The target is a phage gp6-like head-tail connector protein from the Terrabacteria group.

Target sequence: MSENMLEIVKKALLIPVTENYADEELLIHIASCRQLLITTGVPREVAESNSDPLVKALIIIFVKTNFGFKSDGTVRELPKSFDVLLRQLCLVPLASEVHGAPHE

Starting nanobody, numbered sequentially along the chain: QVQLVESGGGMVQPGGSLRLSCAASGFTFKSILSSWVRRAPGKGPEWVSDILVGSGSTWYADSVKGRFTISRDNAKNTLYLQMNSLKPEDTALYYCARRTREKSQNRLHWGQGTQVTVSS

In silico complex, binder last:
Amino acid sequence: MSENMLEIVKKALLIPVTENYADEELLIHIASCRQLLITTGVPREVAESNSDPLVKALIIIFVKTNFGFKSDGTVRELPKSFDVLLRQLCLVPLASEVHGAPHE
Amino acid sequence: QVQLVESGGGMVQPGGSLRLSCAASGFTFKSILSSWVRRAPGKGPEWVSDILVGSGSTWYADSVKGRFTISRDNAKNTLYLQMNSLKPEDTALYYCARRTREKSQNRLHWGQGTQVTVSS
């Protein structure tokens, strides 16, 4: 059985898997991030992956940015690294599938 | 169906400027990574610039960094490429492109292109 996203996120936050106090908030943030990806144009099947390395990294960054008891008490913006990873998720090679191919 | 139309090309002397436009129908630009790509005579496509339309983050090829600026106008559904300090090596057919990743398929949509010619 594959590891679920809640467990992945709890590991990234150093929360023991057996400790459930944050589960509801974490699930909300996980769902919010997936919806952001879908709204941005990532296909739903990709955005809902628990195994895609870029989706995992994006969700971890999103949750670390937005999760509850912030040590400095501020609301934080998503870092530049989020956009870098999102761009990588969207990239295709220039020479791959072509629609309306350019003239030479 | 997606349709992309580039315009704004022309002939210009070295050091000159041009502004390319890419009008889109059938979708909005805010949803996807969008690109400018060029093809010089006898060469394959060369990536020029990307914009992540949602956040506005931009990237440039080293050969154009500092001279070209990608931007967008959501109200007009249009992408732009401002090209300054043009050089003869910038001569190419310029395309805007939408890059997507769907269900393990890579898709790249092109318009017909707009010609830029830089010569003395």

All structures and binding outcomes here are predictions drawn from modeled interfaces, and none is measured.

The first design combines Leu52Ala in the binder's CDR2 with Glu102Met in CDR3. Leu52 rests against target Asp83 and Leu86, and Glu102 against target Pro43. Relative to the starting nanobody, which serves as the template, the pair is computed to be strongly unfavorable. No reliable binding mode emerges. Alanine may be too short to reach the target helix, although the two effects cannot be separated.

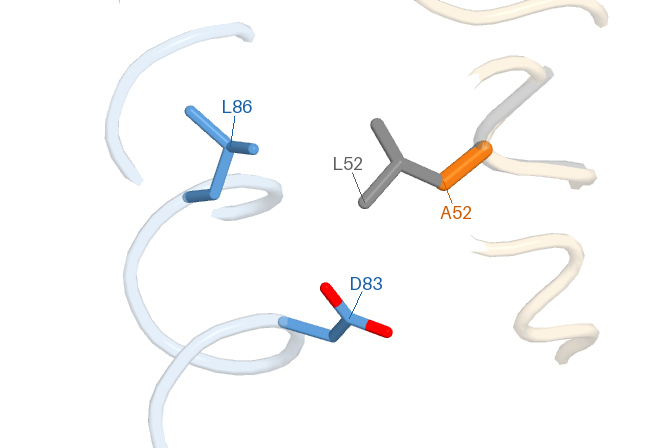
Leu52Ala is overlaid on the template's pose, with the old side chain gray, the new one orange, and target Asp83 and Leu86 blue. The close-ups each come from a single predicted structure, whose polar contacts are dashed; the text goes by what most predictions agree on, which may be fewer bonds.

Leu33Phe, Lys103Tyr and Asn106Ala are made together. In CDR1, Leu33 touches target Arg87, Cys90 and Leu91, while in CDR3, Lys103 meets target Glu45 and Asn106 meets target Val92. Predicted binding is essentially unchanged, and the template stays. Phe33 exchanges target Leu91 for Thr40 and Leu86, Tyr103 has no lasting partner, and Ala106 grazes target Glu97, so gains and losses may cancel.

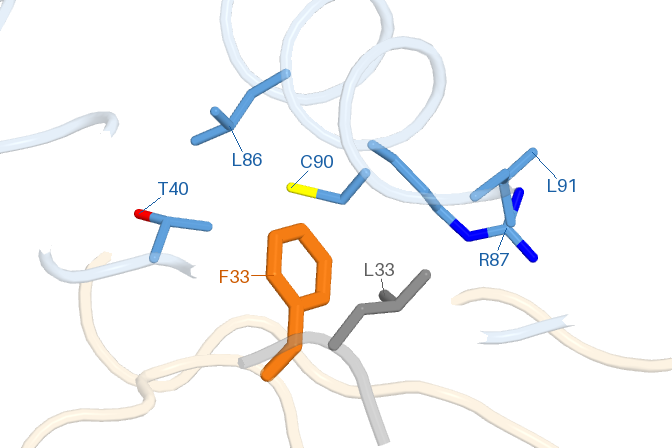
Leu33Phe is shown with target Thr40, Leu86, Arg87, Cys90 and Leu91.

Leu52Trp alone enlarges the side chain that lies on target Asp83 and Leu86. This substitution is computed to be highly unfavorable. The nanobody can no longer be placed with confidence, which suggests that an indole ring is too bulky for the space beside the helix.

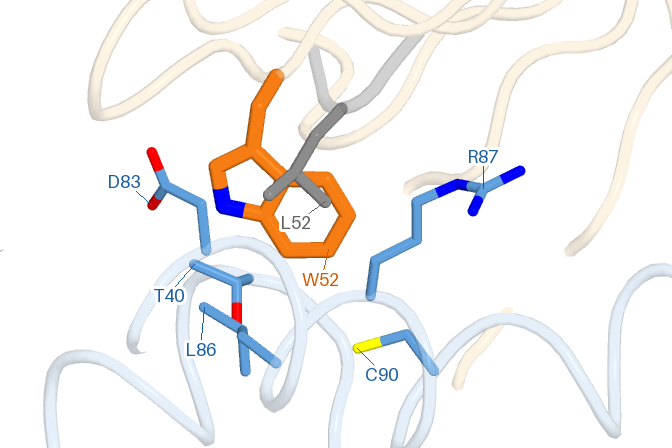
Leu52Trp appears among target Thr40, Asp83, Leu86, Arg87 and Cys90.

Leu52Val and Ser57Thr introduce β-branched residues where Leu52 contacts target Asp83 and Leu86 and Ser57 hydrogen-bonds to the same aspartate. The computed effect is unfavorable, and the bound arrangement is uncertain. Valine's shorter reach or threonine's added methyl group could disturb the fit around target Asp83.

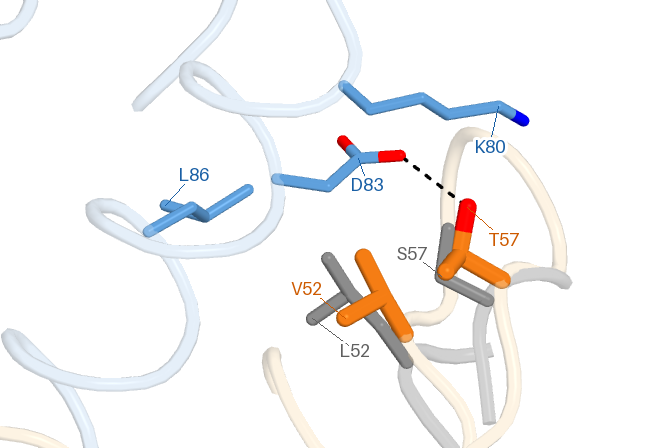
Leu52Val and Ser57Thr are drawn with target Lys80, Asp83 and Leu86.

The next design pairs Ser55Arg with Trp59Tyr. Ser55 donates a hydrogen bond to target Asp83, and Trp59 covers target Asp83 and Arg87. Together the substitutions are computed to be unfavorable, with no dependable model of the complex. Arginine may be too long to replace a short hydroxyl bond despite its complementary charge, and tyrosine offers less surface than tryptophan.

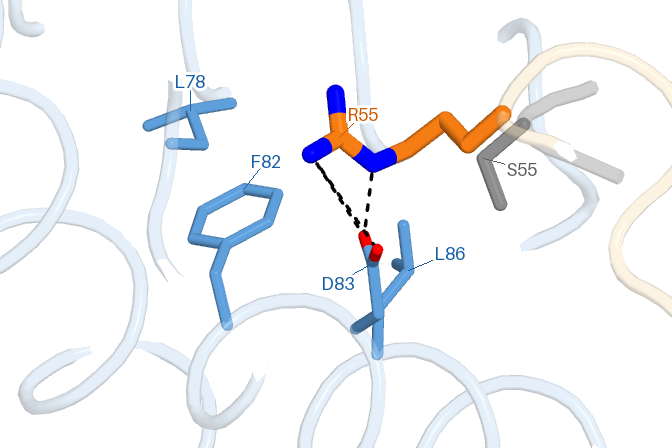
Ser55Arg is shown with target Leu78, Phe82, Asp83 and Leu86.

Leu33Tyr alters the contact with target Arg87, Cys90 and Leu91, while Ser55Asn replaces a hydrogen-bond donor to target Asp83. The prediction is strongly unfavorable, and the new contacts are unresolved. Because an earlier design tolerates Phe33, the tyrosine hydroxyl or the asparagine is a likelier cause than the ring itself.

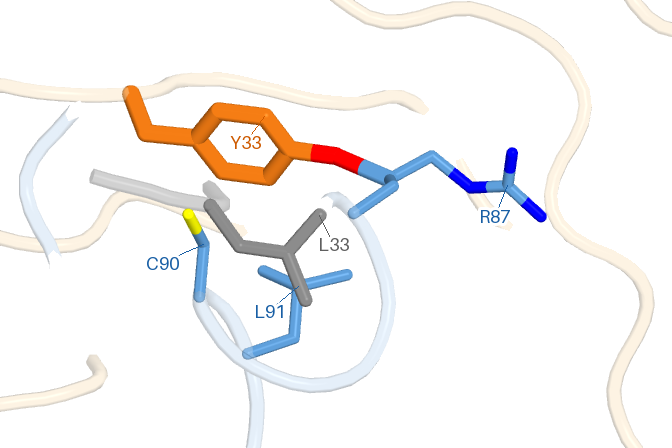
Leu33Tyr appears beside target Arg87, Cys90 and Leu91.

Gly54Ser adds a side chain at a CDR2 position with no persistent target contact. It is computed to be favorable and enters the template. Ser54 now lies against target Thr40, so it probably fills a small gap, and it may also limit the loop's flexibility.

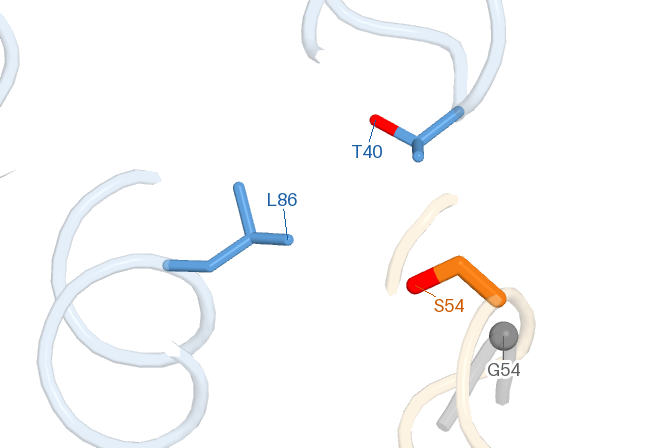
Gly54Ser is drawn with target Thr40 and Leu86.

Leu33Ile, Arg101Leu and Asn106Pro follow. In the template, Leu33 touches target Arg87, Cys90 and Leu91. Arg101 lies along target Pro43, Val46 and Leu89, bonding to the Leu89 backbone and forming a salt bridge with target Asp52. Asn106 hydrogen-bonds to the backbone of target Cys90. The combination is computed to be favorable and becomes the template.

Ile33 retains only target Arg87, Leu101 contacts target Val42, Pro43 and Leu89, and Pro106 sits on target Cys90 and Val92. In the binder framework, Pro45 gains target Leu94 while Trp110 loses target Pro102. Nonpolar packing and a stiffer CDR3 may outweigh the lost polar bonds, but no single substitution can be credited.

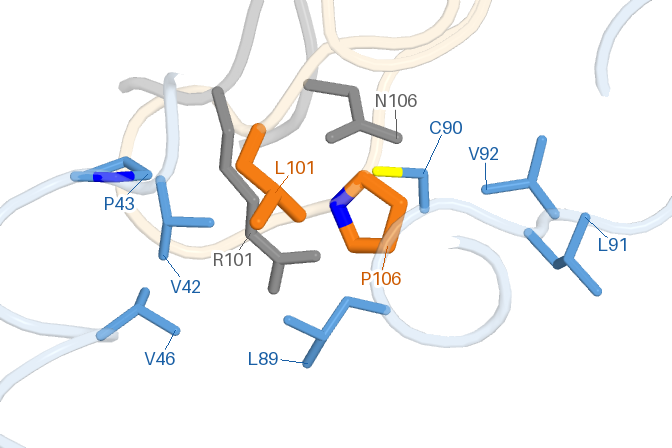
Arg101Leu and Asn106Pro are shown with target Val42, Pro43, Val46 and Leu89 through Val92.

Leu52Tyr changes the residue against target Asp83 and Leu86, and Glu102Arg reverses a charge that now has no stable partner. The design is computed to be very unfavorable and lacks a well-defined bound position. Read alongside the alanine, valine and tryptophan variants, it suggests that binder position 52 needs leucine's size and shape, though Arg102 may contribute.

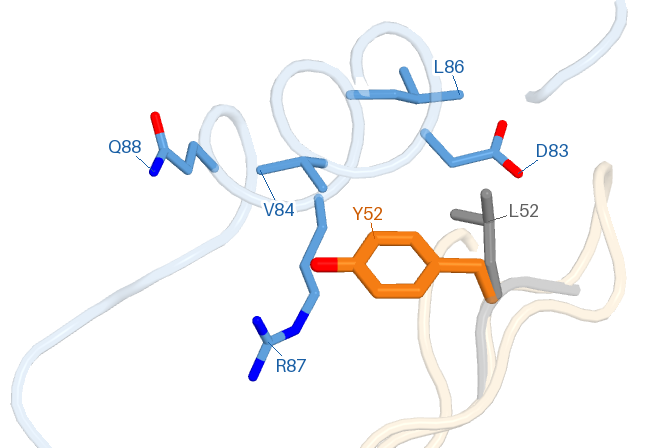
Leu52Tyr is overlaid on the template's pose near target Asp83, Val84, Leu86 and Arg87.

Arg99Lys keeps the positive charge of a CDR3 residue that contacts target Cys90 and Leu91. The computed result is strongly unfavorable, with no trustworthy placement of the binder. Charge alone appears insufficient, and arginine's reach or flat guanidinium group may support the packing or the loop's shape.

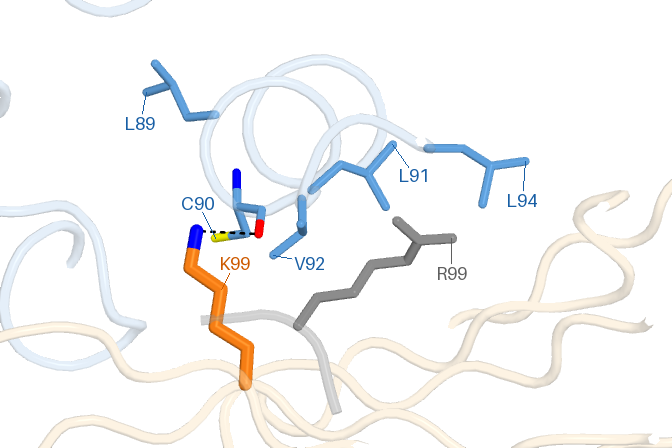
Arg99Lys appears with target Leu89 through Val92 and Leu94.

Another design carries Ile32Leu, Ile33Ala and Lys103Ser. Ile32 nestles against target Gly41, Val42 and Cys90, Ile33 meets target Arg87, and Lys103 only brushes target Glu45. These substitutions are computed to be markedly unfavorable. The interface cannot be modeled reliably, but reshaping one CDR1 isoleucine and truncating its neighbor plausibly loosens the packing.

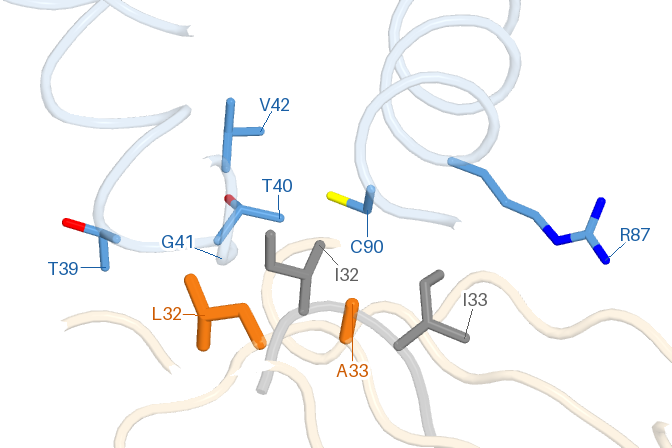
Ile32Leu and Ile33Ala are drawn with target Thr39 through Val42, Arg87 and Cys90.

Ser104Ile and Pro106Tyr enlarge two CDR3 residues. Ser104 lightly touches target Glu45 and Val46, and Pro106 rests on target Cys90 and Val92. A large unfavorable change is computed, and the binder's orientation is uncertain. Crowding or the loss of proline's backbone constraint could be responsible.

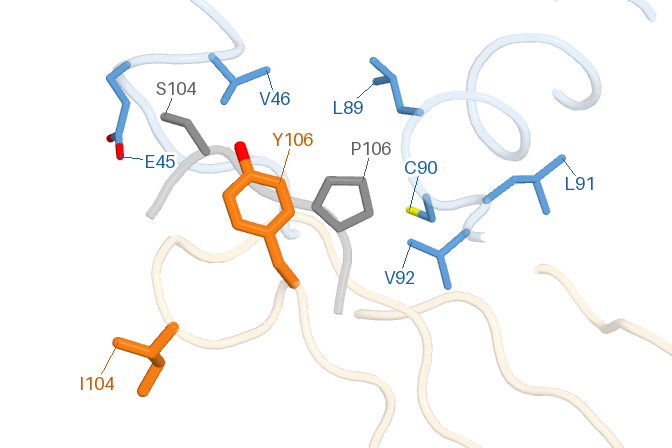
Ser104Ile and Pro106Tyr are overlaid on the template's pose near target Glu45, Val46, Cys90 and Val92.

Ser31Tyr places a ring at a CDR1 position that skims target Thr40. It is computed to be about neutral and is not retained. Tyr31 makes the same marginal contact, and binder Trp110 picks up target Ala101. The position probably lies at the rim, where extra bulk matters little.

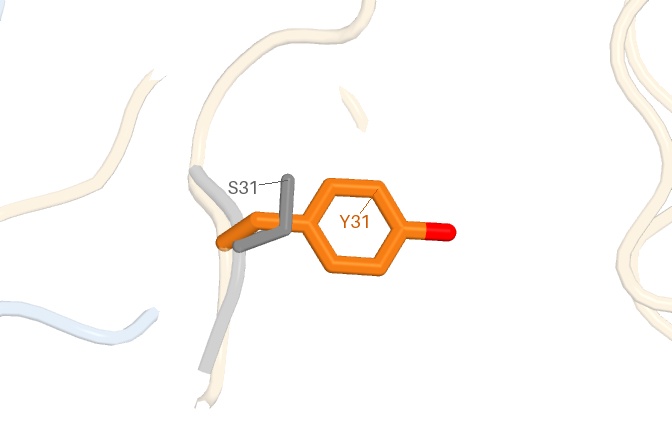
Ser31Tyr is shown with no target residue close enough to draw.

Lys30Ser replaces a residue that hydrogen-bonds to the backbone of target Thr39, and Ser104Gly removes a side chain just within reach of target Glu45 and Val46. This pair is computed to be unfavorable. Neither new residue holds a contact, and binder Pro106 loses target Cys90, although binder Ile32 gains target Thr40. The missing lysine bond or a looser CDR3 may explain the decline.

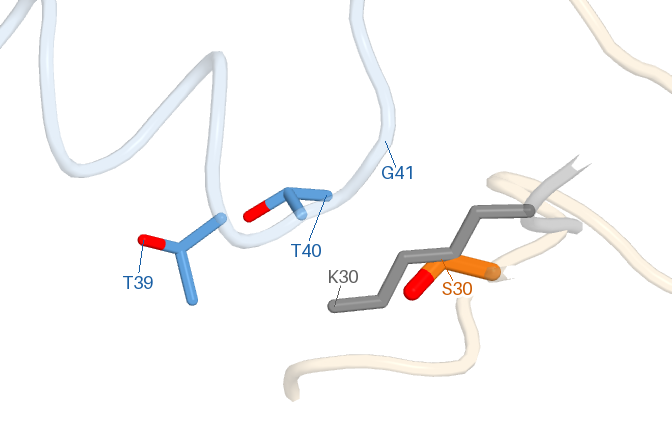
Lys30Ser appears beside target Thr39, Thr40 and Gly41.

Ile32Thr and Ser57Gly affect, respectively, the packing against target Gly41, Val42 and Cys90 and a hydrogen bond to target Asp83. The outcome is computed to be strongly unfavorable, and no convincing complex results. The design gives up both nonpolar surface and a donor to the aspartate, and either loss could matter.

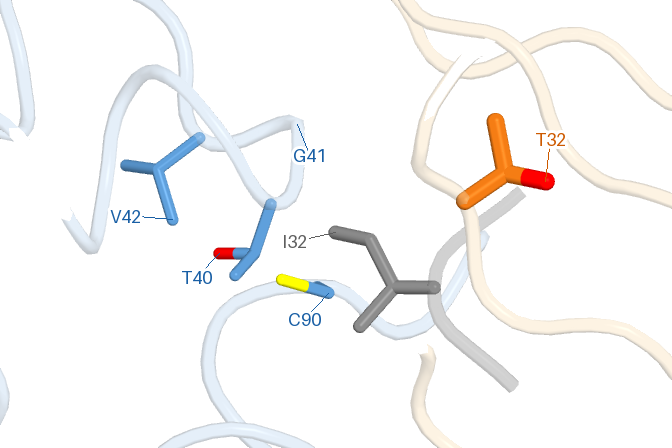
Ile32Thr is drawn with target Thr40, Gly41, Val42 and Cys90.

Leu101Tyr is combined with Gln105Gly. Leu101 contacts target Val42, Pro43 and Leu89, whereas Gln105 has no consistent partner. The design is computed to be favorable, and both substitutions are carried forward. Tyr101 covers target Pro43, Val46 and Leu89. Binder Ile32 shifts from target Val42 to Thr40, and binder Arg99 loses target Cys90 and Leu91. The ring may suit this nonpolar patch, or glycine may let the loop settle differently.

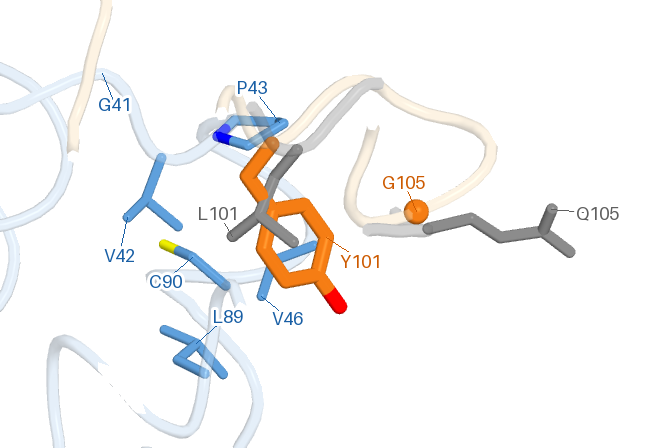
Leu101Tyr and Gln105Gly are shown with target Val42, Pro43, Val46 and Leu89.

Lys30Asn and Ser57Gln put amides at two hydrogen-bonding positions. Lys30 bonds to the backbone of target Thr39 and lies along Thr40 and Gly41, while Ser57 bonds to target Asp83. The computed effect is highly unfavorable, leaving the binding geometry undetermined. Both amides can donate hydrogen bonds, but asparagine may be too short and glutamine too long.

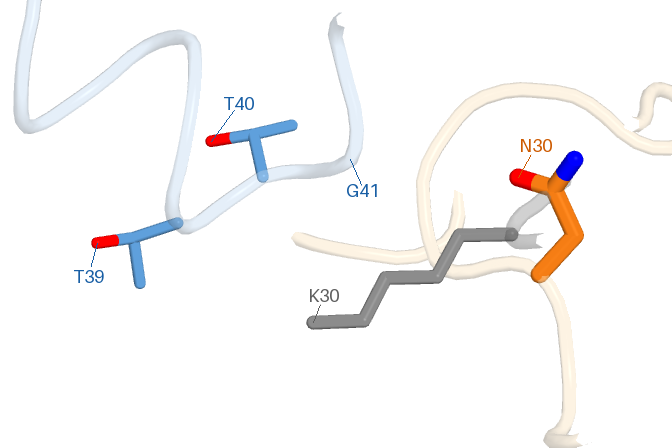
Lys30Asn appears with target Thr39, Thr40 and Gly41.

The best design overall carries Leu33Ile, Gly54Ser, Arg101Tyr, Gln105Gly and Asn106Pro. It is computed to be far more favorable than the starting nanobody, and its interface is modeled with moderate confidence.

Final sequence: QVQLVESGGGMVQPGGSLRLSCAASGFTFKSIISSWVRRAPGKGPEWVSDILVSSGSTWYADSVKGRFTISRDNAKNTLYLQMNSLKPEDTALYYCARRTYEKSGPRLHWGQGTQVTVSS

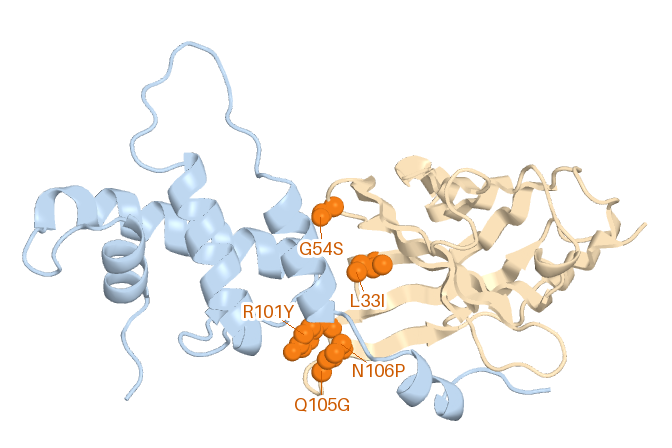
The final complex shows the target in pale blue and the binder in pale orange, with side chains that differ from the start as orange spheres.

The predictions favor a binder that fits closely against the target helix around Asp83, Leu86 and Arg87. On the binder, this means a medium aliphatic side chain at Leu52, short hydroxyl donors at Ser55 and Ser57, a broad ring at Trp59, and an acid at Asp50 paired with target Arg87. Near target Thr39 to Gly41, they favor the binder's long Lys30, branched Ile32 and small Ser54. Binder position 33 accommodates leucine, isoleucine or phenylalanine in the combinations tried.

In CDR3, the favored designs place leucine or tyrosine at 101 against target Pro43 and Leu89, and proline at 106 against target Cys90 and Val92. They also keep Arg99, although its direct contacts do not persist. In the best design, binder Lys103 forms a salt bridge with target Glu45, and nonpolar framework residues Val37, Pro45 and Trp110 cover target Leu94.

The predictions argue most directly against tryptophan at binder position 52 and lysine at 99. Evidence from combined substitutions also discourages other replacements of Leu52, shortening Lys30, reshaping Ile32, altering the serines that engage target Asp83, and adding bulk at binder positions 104 and 106 together.